The starting design is a nanobody modelled against the FAD assembly factor SdhE from an Alphaproteobacteria bacterium, where it lies along a helix and the loop that follows.

Target: MNTAHSEDVESRRKRLRFRSHYRGMKEMDLLMGSFAVSHIDEFGHEQLDFYEALLDADDLDVWSWITGKPAPNDFDTPVLQMIRDFKFYEHNN

Starting binder: QVQLVESGGGLVQVGGSLRLSCVVSGSVPSLLFMGWYRQAPGKRREMVADISNFGDTFYAGSVKGRFTISRDNAKKTSYLQMNNVKPEDTGVYYCRLDGNRGYWGQGTQVTVSS

Predicted starting complex, target first:
């Protein structure tokens, strides 16, 4: 299994942080943007591979996997679980 | 309906140059990230270049210094200038408009020959 290492990790983090804030869906902008601020600087290429796959997927699908629907195997990764556990929601439902 | 149409692909000699264009047609609320990806036979699709809605550019290490991405928001177009091409640049190049629902072009073949 090849991982994409042609882009340096700092550039990848910056690029994916920008992508996280500009989803075009309010809930996903807030969730993914906040998640990226909190976590992306600690991600290496493997975690960034998993995260980028989620950003490449349809946001409605990703939202369904975050809120309770099982994810397909290709997306059922530790990074998805980190997003499910992310406490952005604790801003007082 | 949103469509992305790539053009400019074809045969190019090693060391040569090629310019790809991607035109977004249809009604979009905003032009988000625009990117170029490529897929060689037997490999997964990989990011080549990406450009944010603020104009920030990002490149795969294998193309940095050789390829340049740009965009023209008035024409809803992104460009990939490919200079000093190598055999490993061969593949199908796809443009992408990022957002909550990603849009992909159908792809344009780039073949680098010696």
């Amino acid at each position: 299994m090849n991982t994409a290492h042609s882009e340096d990790v700092e550039s990848r983090r910056k690029r994916l942080r920008f992508r996280s804030h500009y989803r075009g869906m309010k809930e996903m902008d807030l969730l993914m943007g906040s998640f990226a601020v909190s976590h992306i600087d600690e991600f290496g290429h493997e975690q960034l591979d998993f995260y980028e796959a989620l950003l490449d997927a349809d946001d409605l699908d990703v939202w369904s996997w975050i809120t309770g629907k099982p994810a397909p195997n290709d997306f059922d990764t530790p990074v998805l679980q980190m997003i499910r556990d992310f406490k952005f929601y604790e801003h007082n439902n | 309906q949103v469509q992305l149409v790539e053009s400019g692909g074809g045969l190019v000699q090693v060391g040569g140059s090629l310019r790809l264009s991607c035109v977004v047609s249809g009604s979009v609320p905003s032009l988000l990230f625009m990117g170029w990806y490529r897929q060689a036979p037997g490999k997964r699709r990989e990011m080549v270049a990406d450009i944010s809605n603020f104009g920030d550019t990002f490149y795969a290490g294998s193309v940095k210094g050789r390829f340049t991405i740009s965009r023209d928001n008035a024409k809803k177009t992104s460009y990939l200038q490919m200079n000093n091409v190598k055999p490993e640049d061969t593949g199908v190049y796809y443009c992408r408009l990022d957002g909550n629902r990603g849009y992909w072009g159908q792809g344009t073949q780039v073949t680098v020959s010696s």

Numbering runs sequentially along each chain, not by an antibody scheme. The binder's D50 forms a salt bridge with target R15, and its D98 with target R19 and R23. Binder F33, F54 and F58 cover the patch around target F18 and Y22. In the binder's CDR3 loop, G99 and N100 hydrogen-bond to target R23, and N100 also to target D59. All structures and binding effects here are computed predictions, not measurements.

## Mutant 1

Is the L32W, D50T, Y59L mutant better, worse or the same as the starting design?

Prediction: Worse. In CDR2, D50T removes the charge that pairs with target R15. L32 in CDR1 and Y59 in CDR2 only graze the target beforehand. The lost salt bridge is a plausible cause, but the mutant cannot be placed reliably and the edits are not separated.

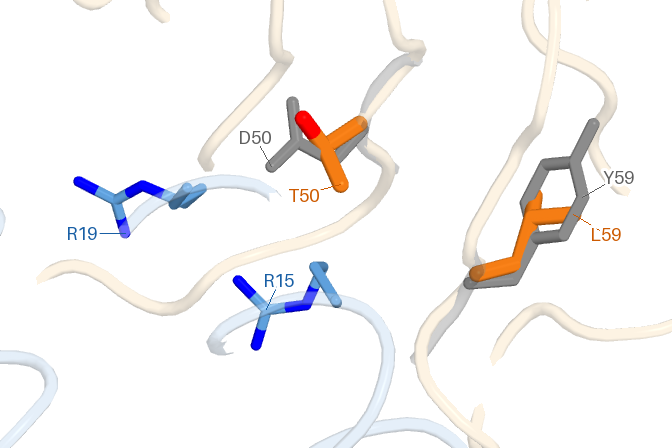
D50T and Y59L overlaid on the starting pose near target R15 and R19, with old side chains gray, new ones orange and target residues blue. The close-ups each come from a single predicted structure, whose polar contacts are dashed; a bond that most other predictions lack is treated as absent in the text.

## Mutant 2

Would ordering L32Y give me a better binder than I have now?

Prediction: No, a worse binder. The CDR1 leucine brushes target Y22 and R23. A larger ring may fit poorly here, though there is no dependable pose to confirm it.

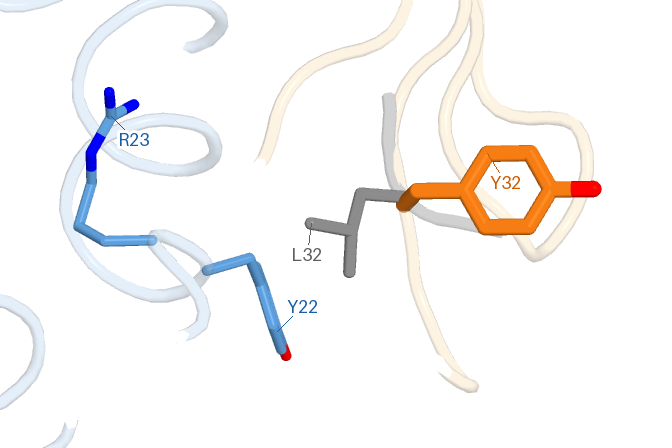
L32Y overlaid on the starting pose, beside target Y22 and R23.

## Mutant 3

Does F33M leave binding unchanged?

Prediction: No, modelled binding goes up. This CDR1 position keeps target F18 and R19 but gives up Y22. Binder S52 and F54 now meet target F18 in place of binder D56 and F58, and N100 gains a hydrogen bond to the backbone of target R23. Flexible methionine may let the neighbouring loops settle better than a rigid ring does. F33M is carried forward into the running best.

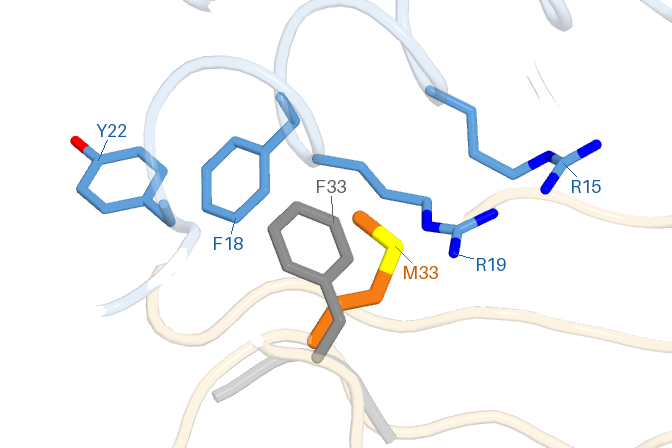
F33M with target R15, F18, R19 and Y22.

## Mutant 4

Is it true that G99S would leave binding unaffected?

Prediction: No, binding is expected to drop. In CDR3, position 99 loses its backbone hydrogen bond to target R23, and N100 loses bonds to target R23 and G24. New contacts elsewhere, including with target T3 and A4, do not compensate. Glycine may allow a loop shape that serine disfavors.

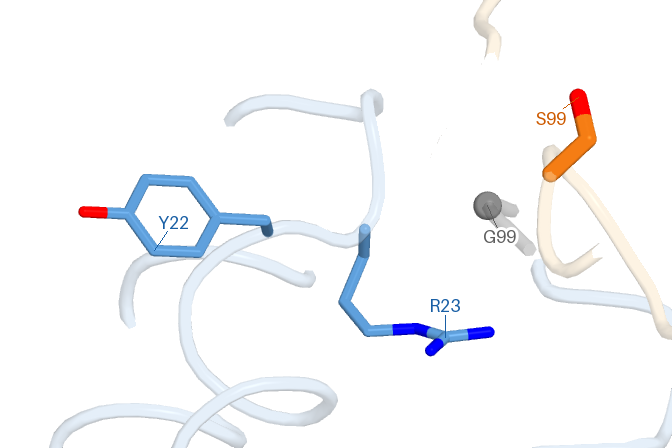
G99S beside target Y22 and R23.

## Mutant 5

Do L32Y, S52N and G99S leave the binder better or worse than the running best?

Prediction: Much worse. Y32 finds no stable contact, while N52 in CDR2 rests on target F18 as serine did. S99 keeps its backbone bond to target R23 this time, but the N100 side chain loses its bonds to target R23 and G24. Binder D98 also nears target D56, a possible source of repulsion.

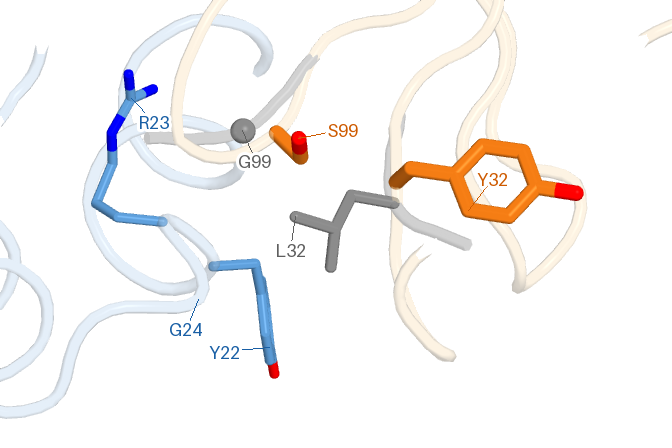
G99S and L32Y with target Y22, R23 and G24.

## Mutant 6

With M33 in place, is L32Y alone better, worse or the same as the running best?

Prediction: Far worse. Leucine lightly touches target Y22, R23 and G24, whereas tyrosine makes no lasting contact. Binder F54 leaves target F18, and N100 again loses its side-chain bonds, suggesting that the disturbance spreads to the other loops.

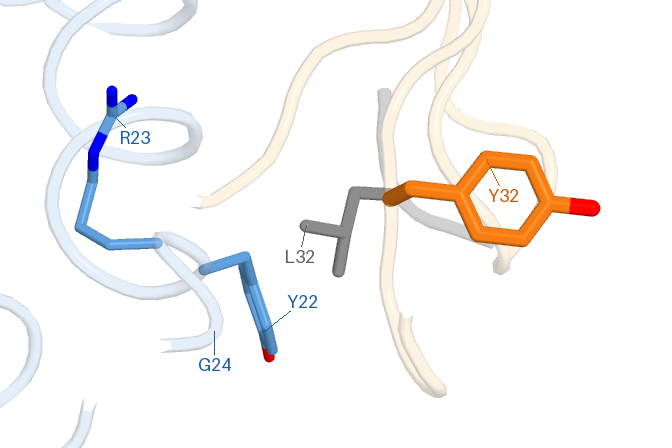
L32Y with target Y22, R23 and G24.

## Mutant 7

Would ordering G102I give me a better binder?

Prediction: No, a much worse one. This CDR3 glycine has no regular partner, and isoleucine reaches target D56. However, binder D98 stops packing against target R19, and G99 and N100 lose backbone bonds to target R23. The new contact seems to come at the expense of the loop's existing ones.

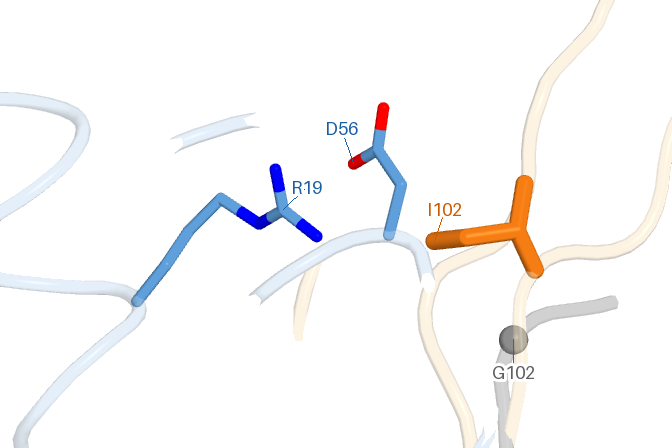
G102I with target R19 and D56.

## Mutant 8

Do S52N, N53I and G99S leave binding unchanged?

Prediction: No, computed binding falls sharply. In CDR2, N52 stays against target F18, while I53 loses a glancing contact with it. S99 and N100 lose hydrogen bonds much as with G99S alone. The contacts do not clearly explain why this drop is larger.

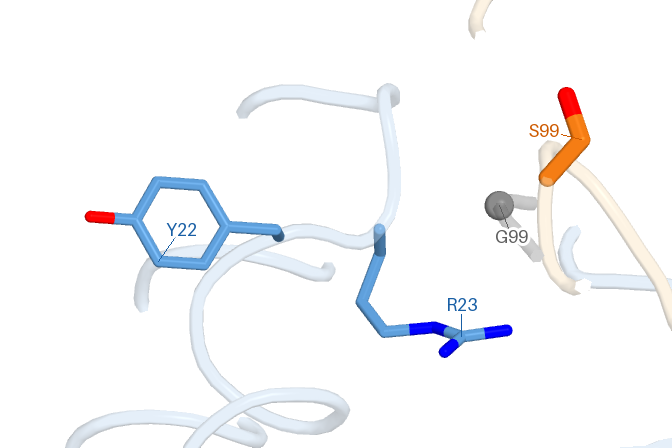
G99S near target Y22 and R23.

## Mutant 9

Is it true that P29S, M33F and N100G would leave binding unaffected?

Prediction: No, binding is expected to drop. Position 29 in CDR1 stays off the interface, and M33F undoes the earlier gain. G100 keeps the backbone bond to target D59 but loses asparagine's hold on target R23, G24 and M25. Both the reversion and the missing side chain probably contribute.

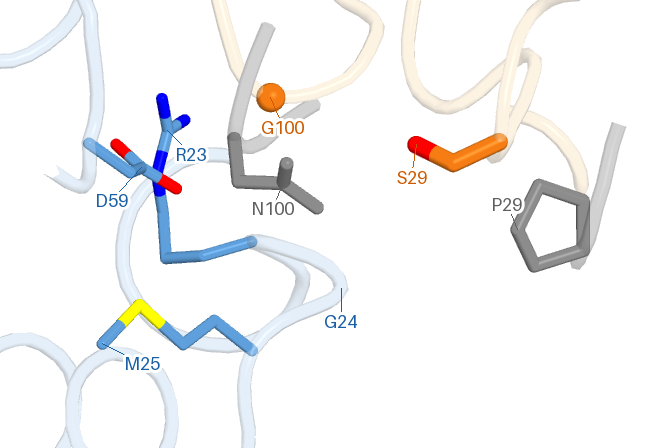
N100G and P29S with target R23, G24, M25 and D59.

## Mutant 10

Does R96Y leave the binder better or worse than the running best?

Prediction: Far worse. R96 in CDR3 sits near target R19, so removing its positive charge might look helpful, yet the mutant has no reliable pose. The contacts do not explain this. Arginine may support the loop or complement nearby target D56.

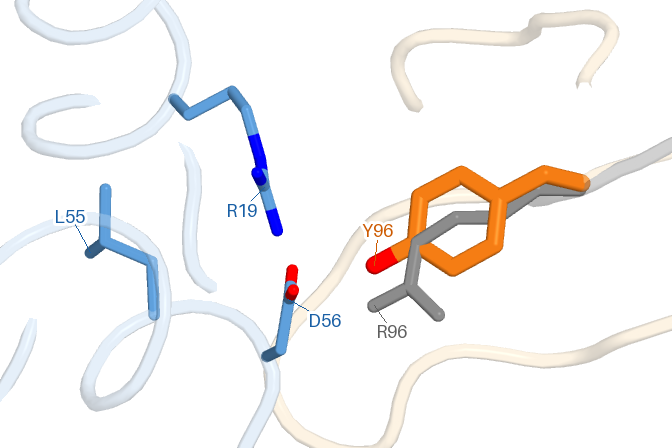
R96Y overlaid on the earlier pose, with target R19, L55 and D56.

## Mutant 11

Is the N53S, F58V, Y59D mutant better, worse or the same as the running best?

Prediction: Much worse. Of these CDR2 residues, N53 and Y59 only skim the target, while F58 lies against target K14 and R15. Valine may be too short to cover their long side chains, but the pose is uncertain and no edit is isolated.

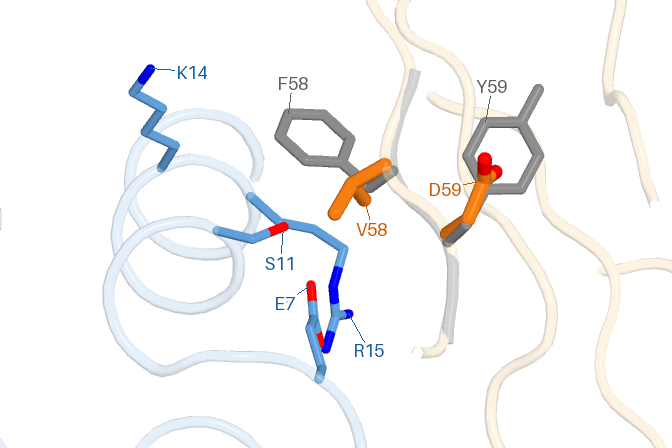
F58V and Y59D overlaid on the earlier pose, with target E7, S11, K14 and R15.

## Mutant 12

Would ordering G99Y give me a better binder?

Prediction: No, a worse binder. Tyrosine trades glycine's backbone bond to target R23 for packing against target G24. Binder D56 gains a salt bridge to target K14, but N100 loses its side-chain bonds and its contact with target M25. Again, a side chain at 99 appears to unsettle its neighbour.

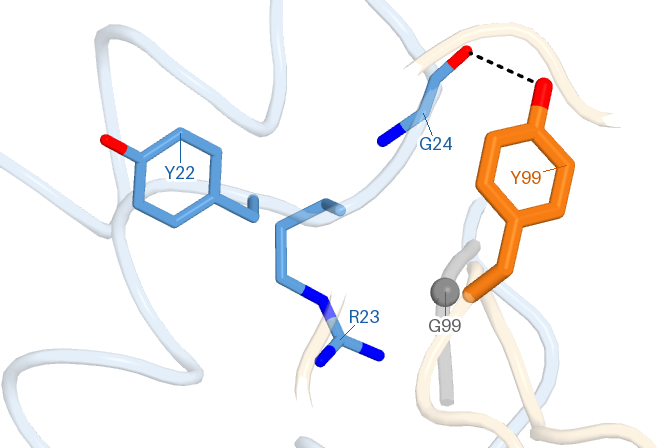
G99Y with target Y22, R23 and G24.

## Mutant 13

Do S52T, R96G and G99S leave binding unchanged?

Prediction: No, modelled binding goes down steeply. S52T adds a branch beside target F18, while CDR3 loses both the arginine near target R19 and the glycine bonded to target R23. No trustworthy pose emerges, though both CDR3 positions are also sensitive to single edits.

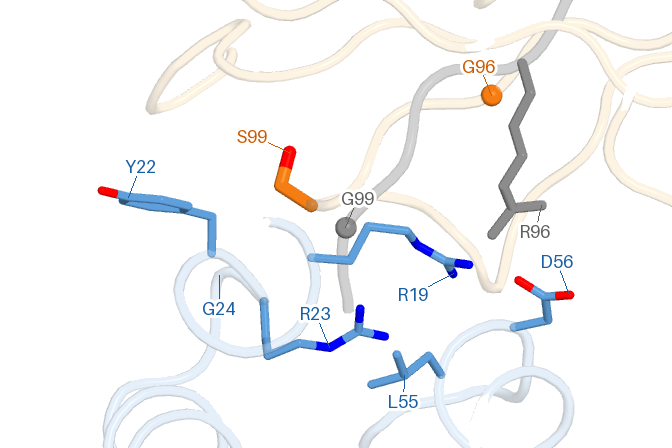
R96G and G99S with target R19, Y22, R23, G24, L55 and D56.

## Mutant 14

Is it true that D50Y, S52P and G99D would leave binding unaffected?

Prediction: No, binding is expected to drop greatly. D50Y removes the partner of target R15, proline may strain CDR2 beside target F18, and G99D brings a charge to the bend of CDR3. Without a settled pose, any of them could be responsible.

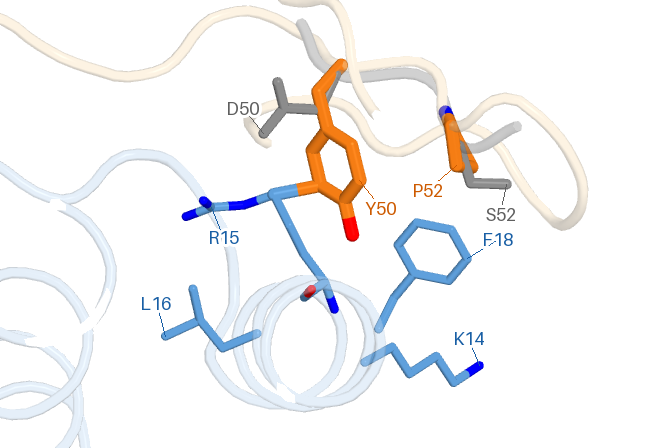
D50Y and S52P with target K14, R15, L16 and F18.

## Mutant 15

Does L32F leave the binder better or worse than the running best?

Prediction: Far worse. Phenylalanine gives up leucine's light contacts, and N100 loses its side-chain bonds and its packing against target M25. The resemblance to mutant 6 suggests that the trouble in this setting is the ring's bulk rather than tyrosine's hydroxyl.

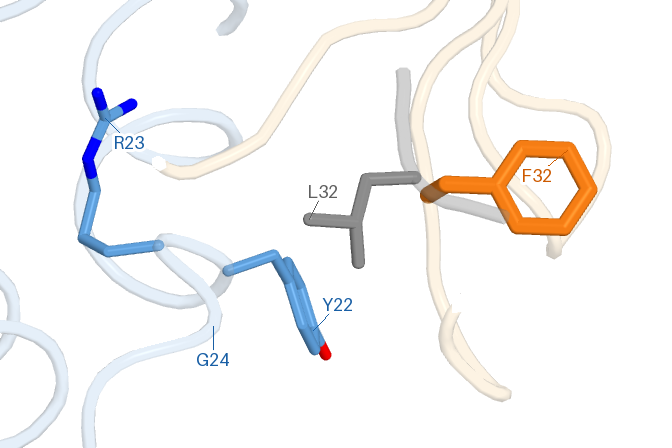
L32F with target Y22, R23 and G24.

## Mutant 16

Is the R96K, D98P, G99H mutant better, worse or the same as the running best?

Prediction: Much worse. Lysine keeps the charge at 96, but proline cannot form D98's salt bridges to target R19 and R23, and histidine replaces the flexible glycine. CDR3 plausibly loses both shape and charge pairing, though the mutant cannot be placed with confidence.

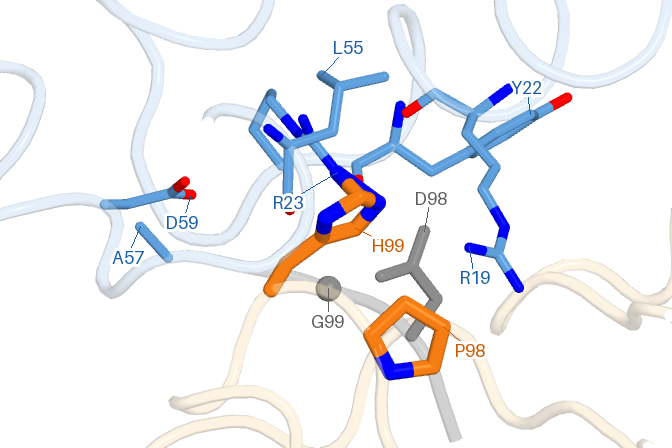
G99H and D98P with target R19, Y22, R23, L55, A57 and D59.

## Mutant 17

Would ordering S30N, L32Y and S52N together give me a better binder?

Prediction: Yes, a far better binder. Y32 now lies against target F18 and Y22, where a ring can cover more aromatic surface than leucine. Also in CDR1, N30 just reaches target G24, whereas serine had no stable contact. N52 stays on target F18, and M33 lets go of target R19.

L32Y is harmful alone, and also alongside S52N and G99S. One or both asparagines may help seat the ring when G99 is intact, but no mutant separates their roles. All three edits are kept.

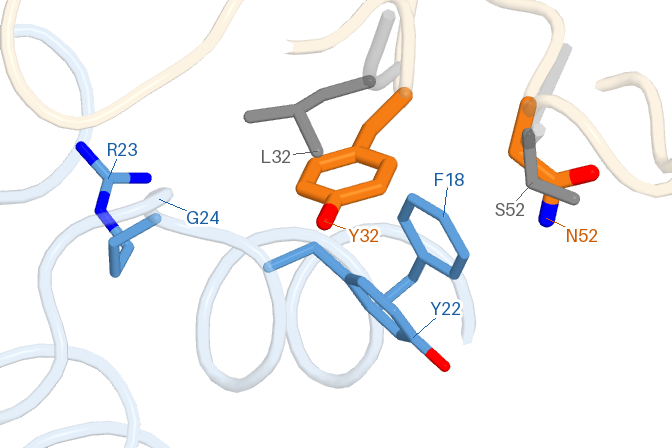
L32Y and S52N with target F18, Y22, R23 and G24.

## Which design is best overall?

Mutant 17, carrying S30N, L32Y, F33M and S52N, is predicted to bind far better than the start, with a confidently modelled interface.

Final binder: QVQLVESGGGLVQVGGSLRLSCVVSGSVPNLYMMGWYRQAPGKRREMVADINNFGDTFYAGSVKGRFTISRDNAKKTSYLQMNNVKPEDTGVYYCRLDGNRGYWGQGTQVTVSS

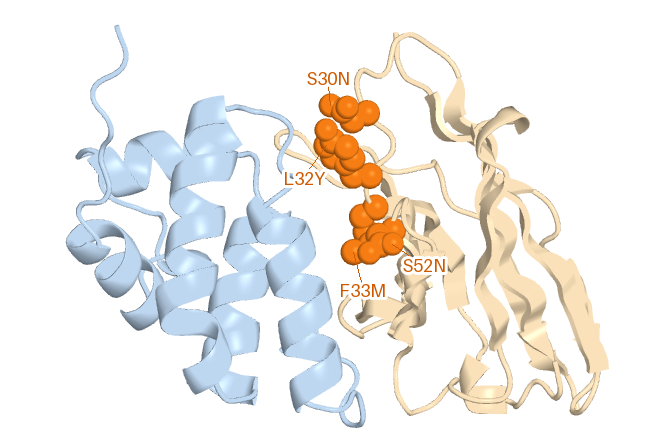
The final complex, with the target pale blue, the binder pale orange and the side chains changed from the start as orange spheres.

## What does this target want from a binder?

The predictions favor acidic side chains facing the target's basic ones: binder D50 with target R15, binder D56 with target K14, and binder D98 with target R19 and R23. Binder F58 adds a ring across target K14 and R15.

Around target F18, they favor flexible M33 together with the binder's Y32, N52 and F54. A ring at 32 appears in an improved design only alongside N30 and N52, so those edits are best treated as a set.

Against the target's R23 to M25 loop and D59, they favor glycine at binder position 99 and asparagine at 100, whose amide bonds to the target backbone. Binder R96 is worth keeping despite the like charge nearby. The predictions argue against side chains at 99, bulk at 102, a ring introduced alone at 32, and combinations that remove the binder's D50, F58, D98 or N100.